# A minibinder for GTP cyclohydrolase 1

GTP cyclohydrolase 1 catalyses the first step in the synthesis of tetrahydrobiopterin. The site considered here combines an exposed β-strand, the loop leading into it and the start of a neighbouring helix.

Target sequence: MSKISPASKREATVENGSGRDHAAVDLEKIARGVRLILEGIGEDPQRPGLQRTPERVADMYAELTAGMREDPQQHVIPLPGDTHEEMVILKDISIASICEHHLAPFVGKCHIAYIPKNGRILGLSKLARLAETFARRLQVQERLTQEIADTLYQGLKPLGVMVVIEAEHTCMTLRGVKKPGAITVTSAVLGGFRKDQRTRAEAMALIKGSY

Starting binder, 94 residues: DERLKVLEALDDAVEYFNEGEIDKAIKILFLLIKNFKDEDYEEAIREFKKFVRLAKKYKKNGEGSDEVRRQFRKVLRILYKANGVEIVSFGEDD

The predicted pose of the binder on its target:
């Protein structure tokens, strides 16, 4: 299916939250798996410092994967109201996600810009929740970035969308390459942001706060 | 997480204002400004008080709805900026 659509509705299937049966979280199963990991690395799951670790990790994974069980489309319902033609930017949305390659966390900031069409605006908290819904899944940063942008573009039908994610990947800082402090930046631009370099540059300037 | 709650409250205030529930919008804005920890606190409270005065006039006599809306947006922009939201007008020279 074409990745390039007019700013209008897409016919392509949105793969958000509806592509699979999402079983409820099985905390006990997760805790058993963690216990096996501890044994596998040569630790004693019964020592006092680790006694609660399987349960704490299970709780953490339930939280970090909560977006698997949410429908992202619930967050792109327009607000009724009166708007002027303006670019809207919500910057510094905190995200935390799990890289699917090693189940290692990556954390960072997500910035979302869009240009409303026909007075259709989105609640500001819904932009943040949209990012959270996709981030709270097993992810690849590039896919996370694109999924947020595509969902907003398709659901709100704005003139343009730009999503930027800046994140640090623990698998790169702690193992493998071992580059402490390295920031991976990904972006997705749709509609007017793709076609107009000045609009894209203005959004980036405001995201960085450089003037 | 705390910022998300503020953004949710701001979204609610906008919805209430657009539905004509101005008193409810005022309550939300008051609570947000009361807890405002930004150096622009004095501006926020000053512009909020002006909004309340204009809203009361409008409620009494039906006049000045555009002025009330402009003042509501002015208060919103102060709170938006403190929470990482930028709204940029295209082609306008304010």
């Amino acid at each position: 299916m074409s990745k390039i659509s007019p700013a209008s509705k897409r016919e392509a299937t949105v793969e958000n939250g509806s592509g699979r049966d999402h079983a409820a979280v099985d905390l006990e199963k997760i805790a058993r798996g963690v216990r096996l990991i501890l044994e596998g690395i040569g630790e004693d799951p019964q020592r006092p410092g680790l006694q609660r670790t399987p349960e704490r990790v299970a709780d953490m994974y339930a939280e970090l994967t909560a977006g698997m069980r949410e429908d992202p489309q619930q967050h792109v319902i327009p607000l009724p109201g009166d708007t002027h033609e303006e670019m809207v930017i919500l910057k510094d949305i905190s995200i935390a996600s799990i890289c699917e390659h090693h189940l290692a966390p990556f954390v960072g900031k997500c910035h979302i810009a869009y240009i409303p069409k026909n007075g259709r605006i989105l609640g500001l908290s819904k932009l943040a929740r949209l990012a959270e819904t996709f981030a709270r899944r097993l992810q690849v940063q590039e896919r996370l970035t694109q999924e947020i942008a595509d969902t907003l573009y398709q659901g709100l039908k704005p003139l343009g969308v730009m999503v930027v994610i800046e994140a640090e990947h623990t698998c790169m800082t702690l193992r493998g390459v071992k580059k402490p402090g390295a920031i991976t930046v990904t972006s997705a631009v749709l509609g007017g942001f793709r076609k107009d370099q000045r609009t894209r540059a203005e959004a980036m300037a405001l995201i960085k706060g450089s003037y | 997480d705390e910022r998300l709650k503020v953004l949710e409250a701001l979204d609610d205030a906008v919805e209430y204002f657009n539905e004509g529930e101005i008193d409810k919008a005022i309550k939300i804005l008051f609570l947000l400004i009361k807890n405002f920890k930004d150096e622009d606190y004095e501006e926020a409270i000053r512009e909020f008080k002006k909004f309340v005065r204009l809203a009361k006039k409008y409620k009494k006599n039906g006049e000045g709805s555009d002025e009330v809306r402009r003042q509501f947006r002015k208060v919103l922009r102060i709170l938006y900026k403190a929470n990482g939201v930028e709204i940029v007008s295209f082609g306008e020279d304010d």

All structures and outcomes below come from a computational model, so they are plausible predictions that no experiment has checked.

In the starting design, the binder's first helix lies against the target helix carrying L124, S125 and R129. A short binder strand pairs with the target strand through backbone hydrogen bonds to M87 and I89, and binder F90, just beyond it, rests against target E86, M87 and I115. Arginines on the binder's fourth helix reach target D82 and E86. Both chains happen to have a glutamate at position 86.

## The first helix and the charged contacts

The first candidate changes E to Y at position 8, Y to W at position 80, E to N at position 86 and F to I at position 90. It is predicted to bind far worse than the starting design and is dropped. The substitutions remove the acids that pair with target R129 and K91, enlarge the ring beside target L124 and take away the ring beside target M87 and I115. The model cannot place this binder reliably, so its new contacts are unknown and no one substitution can be blamed.

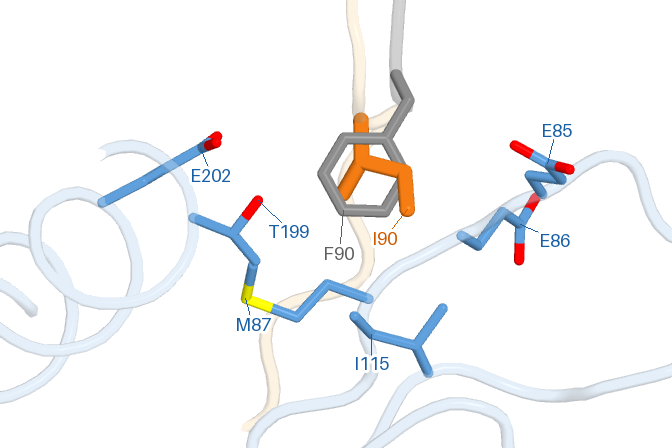
F to I at position 90 near target E86, M87 and I115, with the old side chain gray, the new one orange and the target's residues blue. Throughout, dashed lines are the polar contacts of just the one model drawn; the description keeps to bonds found in a majority of the models.

Changing E to D at position 8 and D to R at position 11 is expected to reduce affinity sharply. In the starting design, binder E8 pairs with target R129, while binder D11 hydrogen-bonds to the backbone of target L124 and S125 and to the S125 side chain. A small acid suits the start of a helix, where backbone NH groups are exposed. Arginine probably cannot fill that role, and a shorter acid at position 8 may struggle to reach R129, but the candidate's pose is too uncertain to confirm either idea.

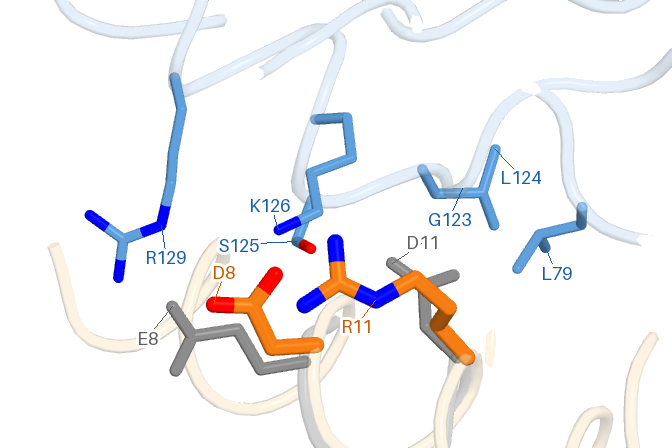
D to R at position 11 and E to D at position 8, laid onto the earlier design's pose near target L124, S125 and R129.

With R to I at position 3 and G to N at position 64, the predicted effect is strongly negative. Binder R3 donates hydrogen bonds to the backbone of target K91 and D92, which an isoleucine side chain cannot do, and the salt bridge from binder E86 to target K91 also disappears. Position 64 has no lasting contact with the target in either form, although replacing a loop glycine could affect the fold. The visible damage is around target K91, but the two substitutions are not separated.

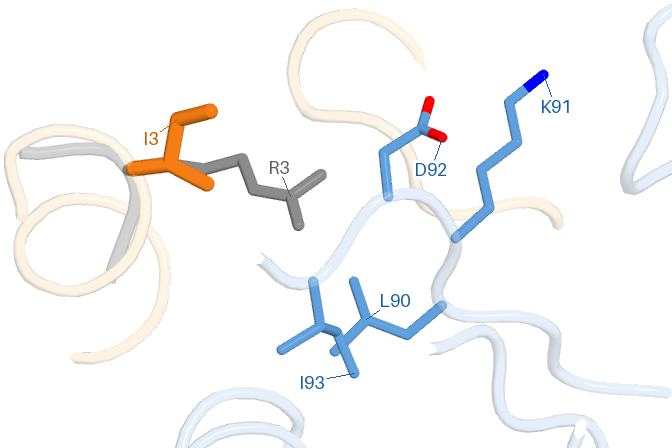
R to I at position 3, with target L90, K91, D92 and I93.

A candidate with L to S at position 4 and N to W at position 83 is predicted to bind worse. Binder L4 lies against target S125 and R129, whereas serine only grazes R129. Tryptophan at position 83, for all its size, makes the same marginal contact with target L90 as asparagine. The likely reading is that packing is lost in one place with nothing gained in the other.

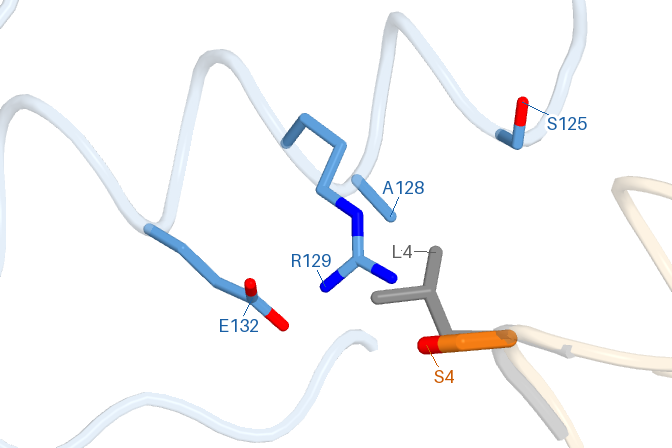
L to S at position 4, facing target S125, A128, R129 and E132.

Substituting R to K at position 73 and S to T at position 89 leaves predicted binding about the same. The lysine pairs with target D82, where the arginine pairs with target E86. That glutamate also loses its hydrogen bond from binder position 89 and its salt bridge with binder R77. These polar contacts seem fairly negotiable, perhaps because water competes for them. The starting design remains the best design so far.

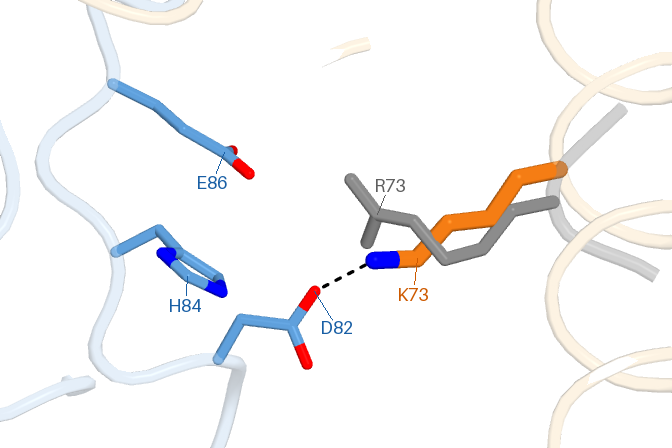
R to K at position 73, beside target D82, H84 and E86.

## Along the target's helix, loop and strand

The next candidate carries L to M at position 7 and N to Y at position 18, and it is predicted to bind better. Methionine keeps the leucine's neighbours, target L90, L124 and S125. At position 18, asparagine offers a hydrogen bond to the backbone of target P80, while tyrosine lies along P80, G81 and D82 and hydrogen-bonds to D82. Binder D11 and V14 also come against target L79.

A broad ring with a polar tip plausibly suits this loop, and a flexible methionine may help the helix settle, though their shares are unknown. Both substitutions are carried forward in the best design so far.

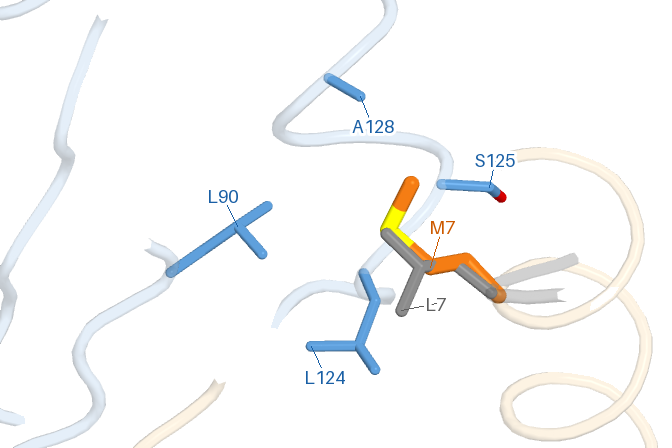
L to M at position 7, among target L90, L124, S125 and A128.

On that background, R to A at position 3 with F to I at position 90 has a negative predicted effect. Alanine gives up the hydrogen bonds to the backbone of target K91 and D92. Isoleucine still meets target E86, M87 and I115, but the packing and backbone hydrogen bond that F90 makes with target E85 in the best design so far are gone. Either loss could account for the result.

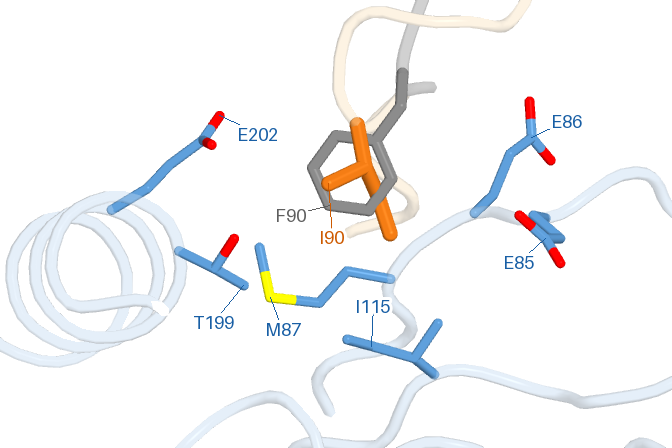
F to I at position 90, with target E85, E86, M87 and I115.

Changing I to V at position 28 and E to V at position 86 is expected to leave affinity essentially unchanged, and neither is kept. Position 28, in the binder's second helix, makes no stable target contact. Valine at position 86 loses the salt bridge to target K91 but keeps the backbone hydrogen bond with target I89 and the contact with target L206. Valine suits β-strands, and the backbone pairing may matter more here than the charge.

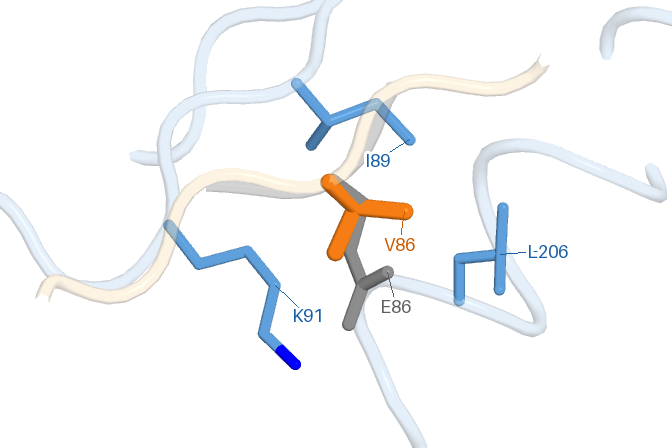
E to V at position 86, next to target I89, K91 and L206.

Another candidate combines L to M at position 4, G to Q at position 84, I to V at position 87 and E to D at position 92. Together they are expected to enhance affinity. In the preceding design binder L4 contacts only target S125, whereas methionine extends across S125, A128 and R129. Glutamine at position 84 retains the backbone hydrogen bond with target K91 and adds packing against that residue.

Binder V87 meets target E86 just as isoleucine does, and position 92 has no persistent contact before or after. The added packing is a reasonable explanation, but the gain belongs to the set. All four enter the best design so far.

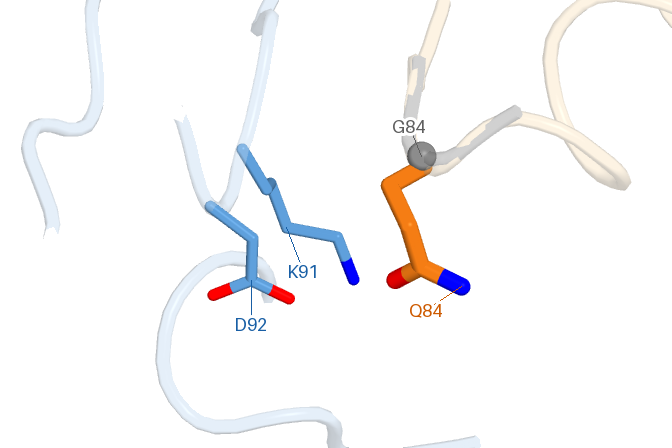
G to Q at position 84, beside target K91 and D92.

## The paired strands and the helix beside them

With L to S at position 10 and E to V at position 86, the binder is predicted to bind worse. Binder L10 sits against target L124. Serine scarcely reaches it, and binder D11 loses its packing there too. Valine at position 86 keeps the strand pairing and trades its side-chain contacts with target K91 for one with L206. Since that valine is tolerated in an earlier candidate, suspicion falls on uncovering the hydrophobic L124, although the serine is not tested alone.

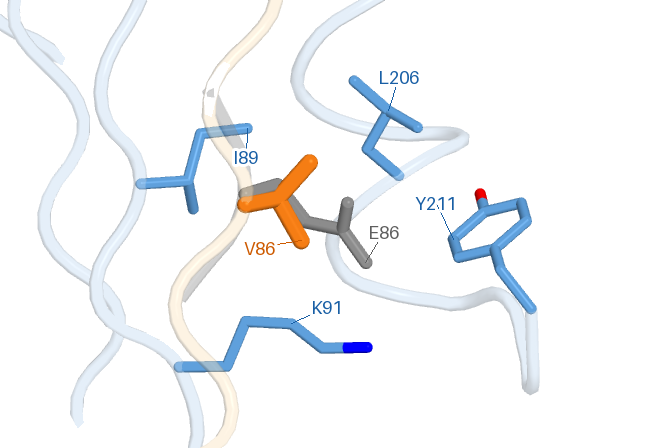
E to V at position 86, with target I89, K91, L206 and Y211.

The following candidate has M to R at position 4, Y to T at position 18, R to M at position 73 and D to N at position 93. Its predicted effect is negative. Binder R4 finds a salt bridge with target E132 but brings its positive charge close to target R129. Threonine hydrogen-bonds to the backbone of target P80 without covering the loop as tyrosine does.

Binder R73, which by now pairs with target D82, gives way to a methionine against target H84, and binder R69 loses its own bridge to D82. Contacts with target L79 and E85 also slip. Removing the binder's D93 charge from near target E86, and a new contact between binder E19 and target P80, apparently do not compensate.

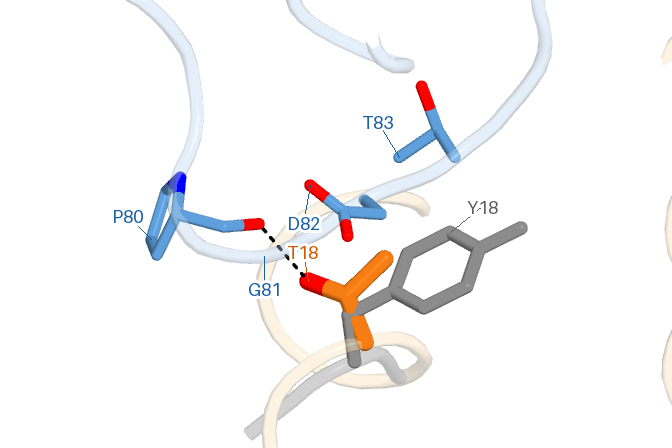
Y to T at position 18, along target P80, G81, D82 and T83.

Pairing Q to N at position 84 with E to V at position 86 makes little difference to predicted binding, so the best design so far stands. Asparagine keeps the contacts with target K91 and adds a hydrogen bond to target D92. Valine again exchanges the K91 salt bridge for contact with target L206. The backbone hydrogen bonds survive at both positions, which may be why the side chains can change.

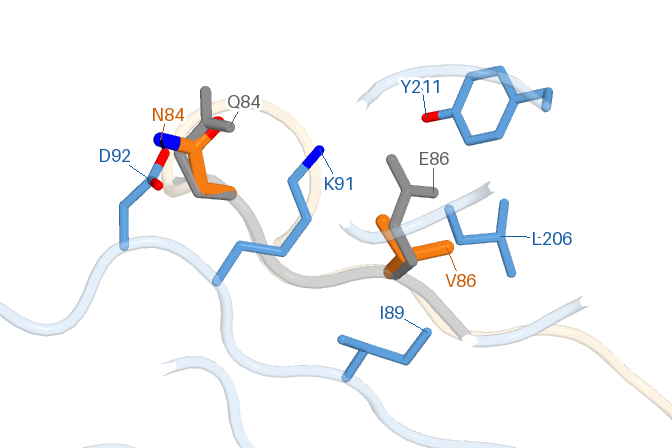
Q to N at position 84 and E to V at position 86, near target I89, K91, D92 and L206.

A candidate with R to E at position 3, M to V at position 4, Y to K at position 18 and N to L at position 83 is predicted to bind much worse. The model finds no dependable arrangement for the complex, so only what is removed can be described. That includes the arginine bonded to the backbone of target K91 and D92, the methionine spanning the target helix and the ring on the target loop. Binder N83 has only a glancing contact with target L90 to lose. Disturbing both ends of the binder's first helix at once may be too much.

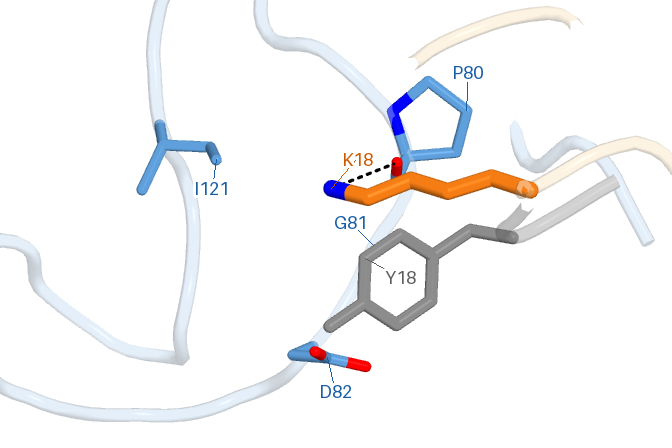
Y to K at position 18, with target P80, G81, D82 and I121.

## The binder's strand and its flanking loops

For Y to V at position 58 with Q to N at position 84, the predicted effect is about neutral, and neither is retained. Position 58, in the binder's third helix, does not engage the target. Binder N84 again adds a hydrogen bond to target D92, while binder F90 loses its contact with target E85. These changes may be minor, or they may cancel.

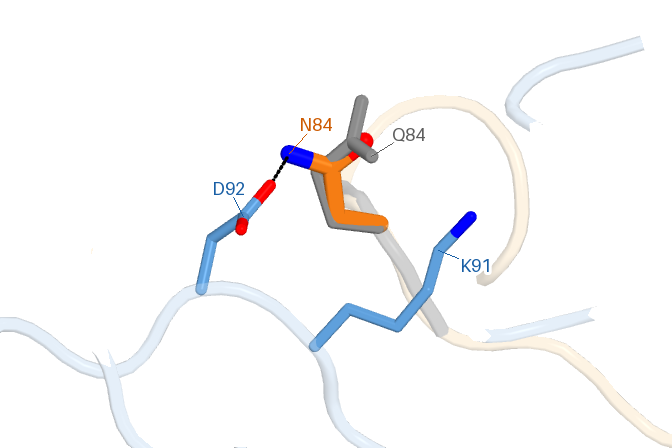
Q to N at position 84, with target K91 and D92.

Changing E to W at position 8, Y to F at position 80, K to Q at position 81 and F to Q at position 90 is expected to reduce affinity. Tryptophan leans on target S125 but forfeits the salt bridge with target R129. Binder F80 preserves the contact with target L124, and position 81 stays out of the interface. Glutamine at position 90 only brushes target E85, M87, I115 and T199. A polar amide is probably a poor replacement for a ring beside M87 and I115, though the lost salt bridge may contribute as well.

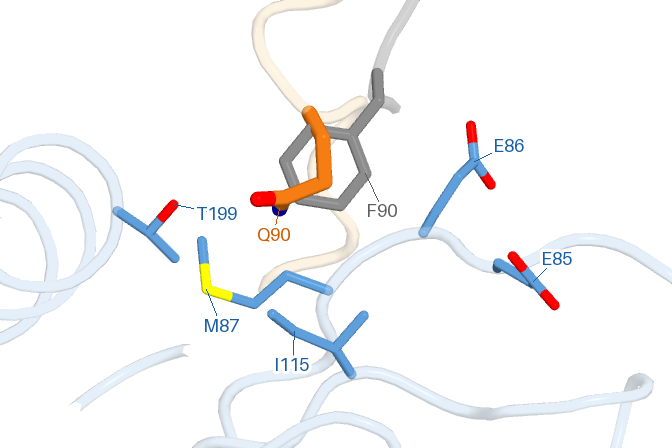
F to Q at position 90, among target E85, M87, I115 and T199.

The candidate with K to R at position 37 and Q to N at position 84 is predicted to bind about as well as the best design so far, which stays in place. Neither basic residue at binder position 37 holds a contact with the target. Binder N84 makes its hydrogen bond to target D92 once more without evident benefit. An exposed hydrogen bond often does little more than replace one to water, which could be the case here.

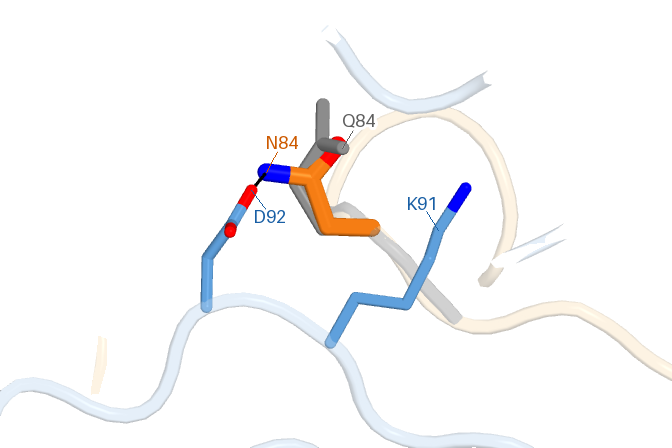
Target K91 and D92 beside Q to N at binder position 84.

Combining Q to Y at position 84, V to I at position 85, F to W at position 90 and D to P at position 93 is expected to reduce affinity greatly. Tryptophan keeps target M87 and I115 but loses target E85 and E86, and binder E86 loses its salt bridge to target K91. Tyrosine retains the backbone bond with K91 while its ring turns to target Y211.

There are also apparent gains: binder I85 reaches target L90, binder V88 meets target L206, and proline removes a negative charge from near target E86. The contacts do not explain so large a drop. Bulkier side chains and a stiffer tail might strain this segment.

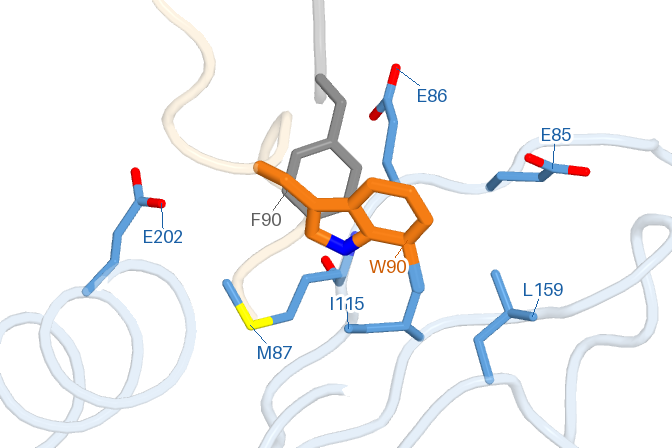
F to W at position 90, with target E85, E86, M87, I115 and L159.

With N to D at position 83 and V to S at position 87, the predicted effect is strongly negative. Aspartate loses the faint contact with target L90, and serine replaces packing against target E86 with a hydrogen bond. Farther away, binder L10 leaves target L124, binder D11 leaves target L79, and binder Y18 loses its hydrogen bond to target D82. Serine supports a strand less well than valine or isoleucine, and either it or the new charge may shift how the whole binder sits.

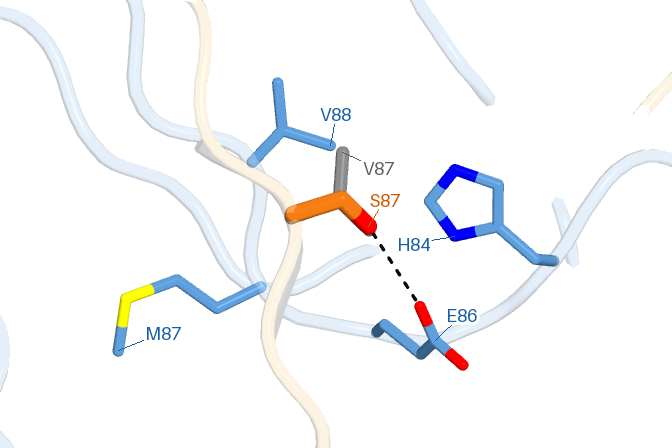
V to S at position 87, near target H84, E86, M87 and V88.

## The whole interface

The best design overall is predicted to bind better than the start, and its interface is modelled with confidence. It carries L to M at positions 4 and 7, N to Y at position 18, G to Q at position 84, I to V at position 87 and E to D at position 92.

Final sequence: DERMKVMEALDDAVEYFYEGEIDKAIKILFLLIKNFKDEDYEEAIREFKKFVRLAKKYKKNGEGSDEVRRQFRKVLRILYKANQVEVVSFGDDD

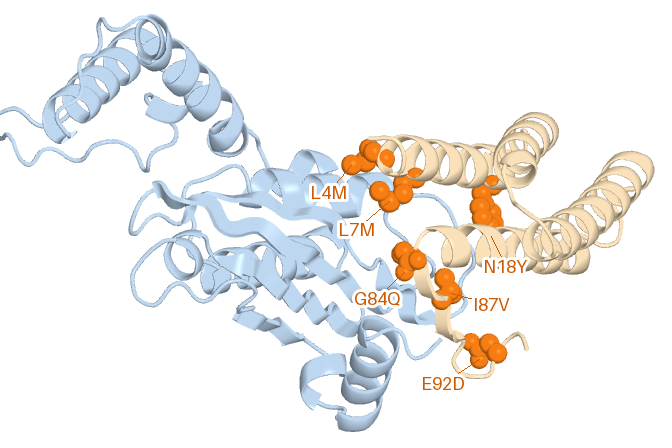
The final complex, with the target pale blue, the binder pale orange and the side chains that differ from the start as orange spheres.

The predictions favor a binder that pairs with the target's exposed strand while laying a helix across the neighbouring helix and loop. Because every candidate changes several residues, preferences at single positions are inferences. On the binder's first helix, they point to arginine at position 3 for the backbone of target K91 and D92, and hydrophobic side chains at positions 4, 7 and 10, with methionine at the first two. They also favor glutamate at position 8 opposite target R129, aspartate at position 11 at the start of the target helix, and tyrosine at position 18 along the target loop.

Around the binder's strand, the predictions favor intact backbone pairing at positions 84, 86 and 88, a branched hydrophobic residue at position 87 and phenylalanine at position 90. Binder Y80 and V85 help cover target L124, and basic residues on the fourth helix complement target D82 and E86. There is room for glutamine or asparagine at position 84, and for glutamate or valine at position 86. The changes to avoid, as modelled, are serine in place of hydrophobic packing, loss of R3 or the acids at positions 8 and 11, positive charge beside target R129, and isoleucine, glutamine or tryptophan in place of F90.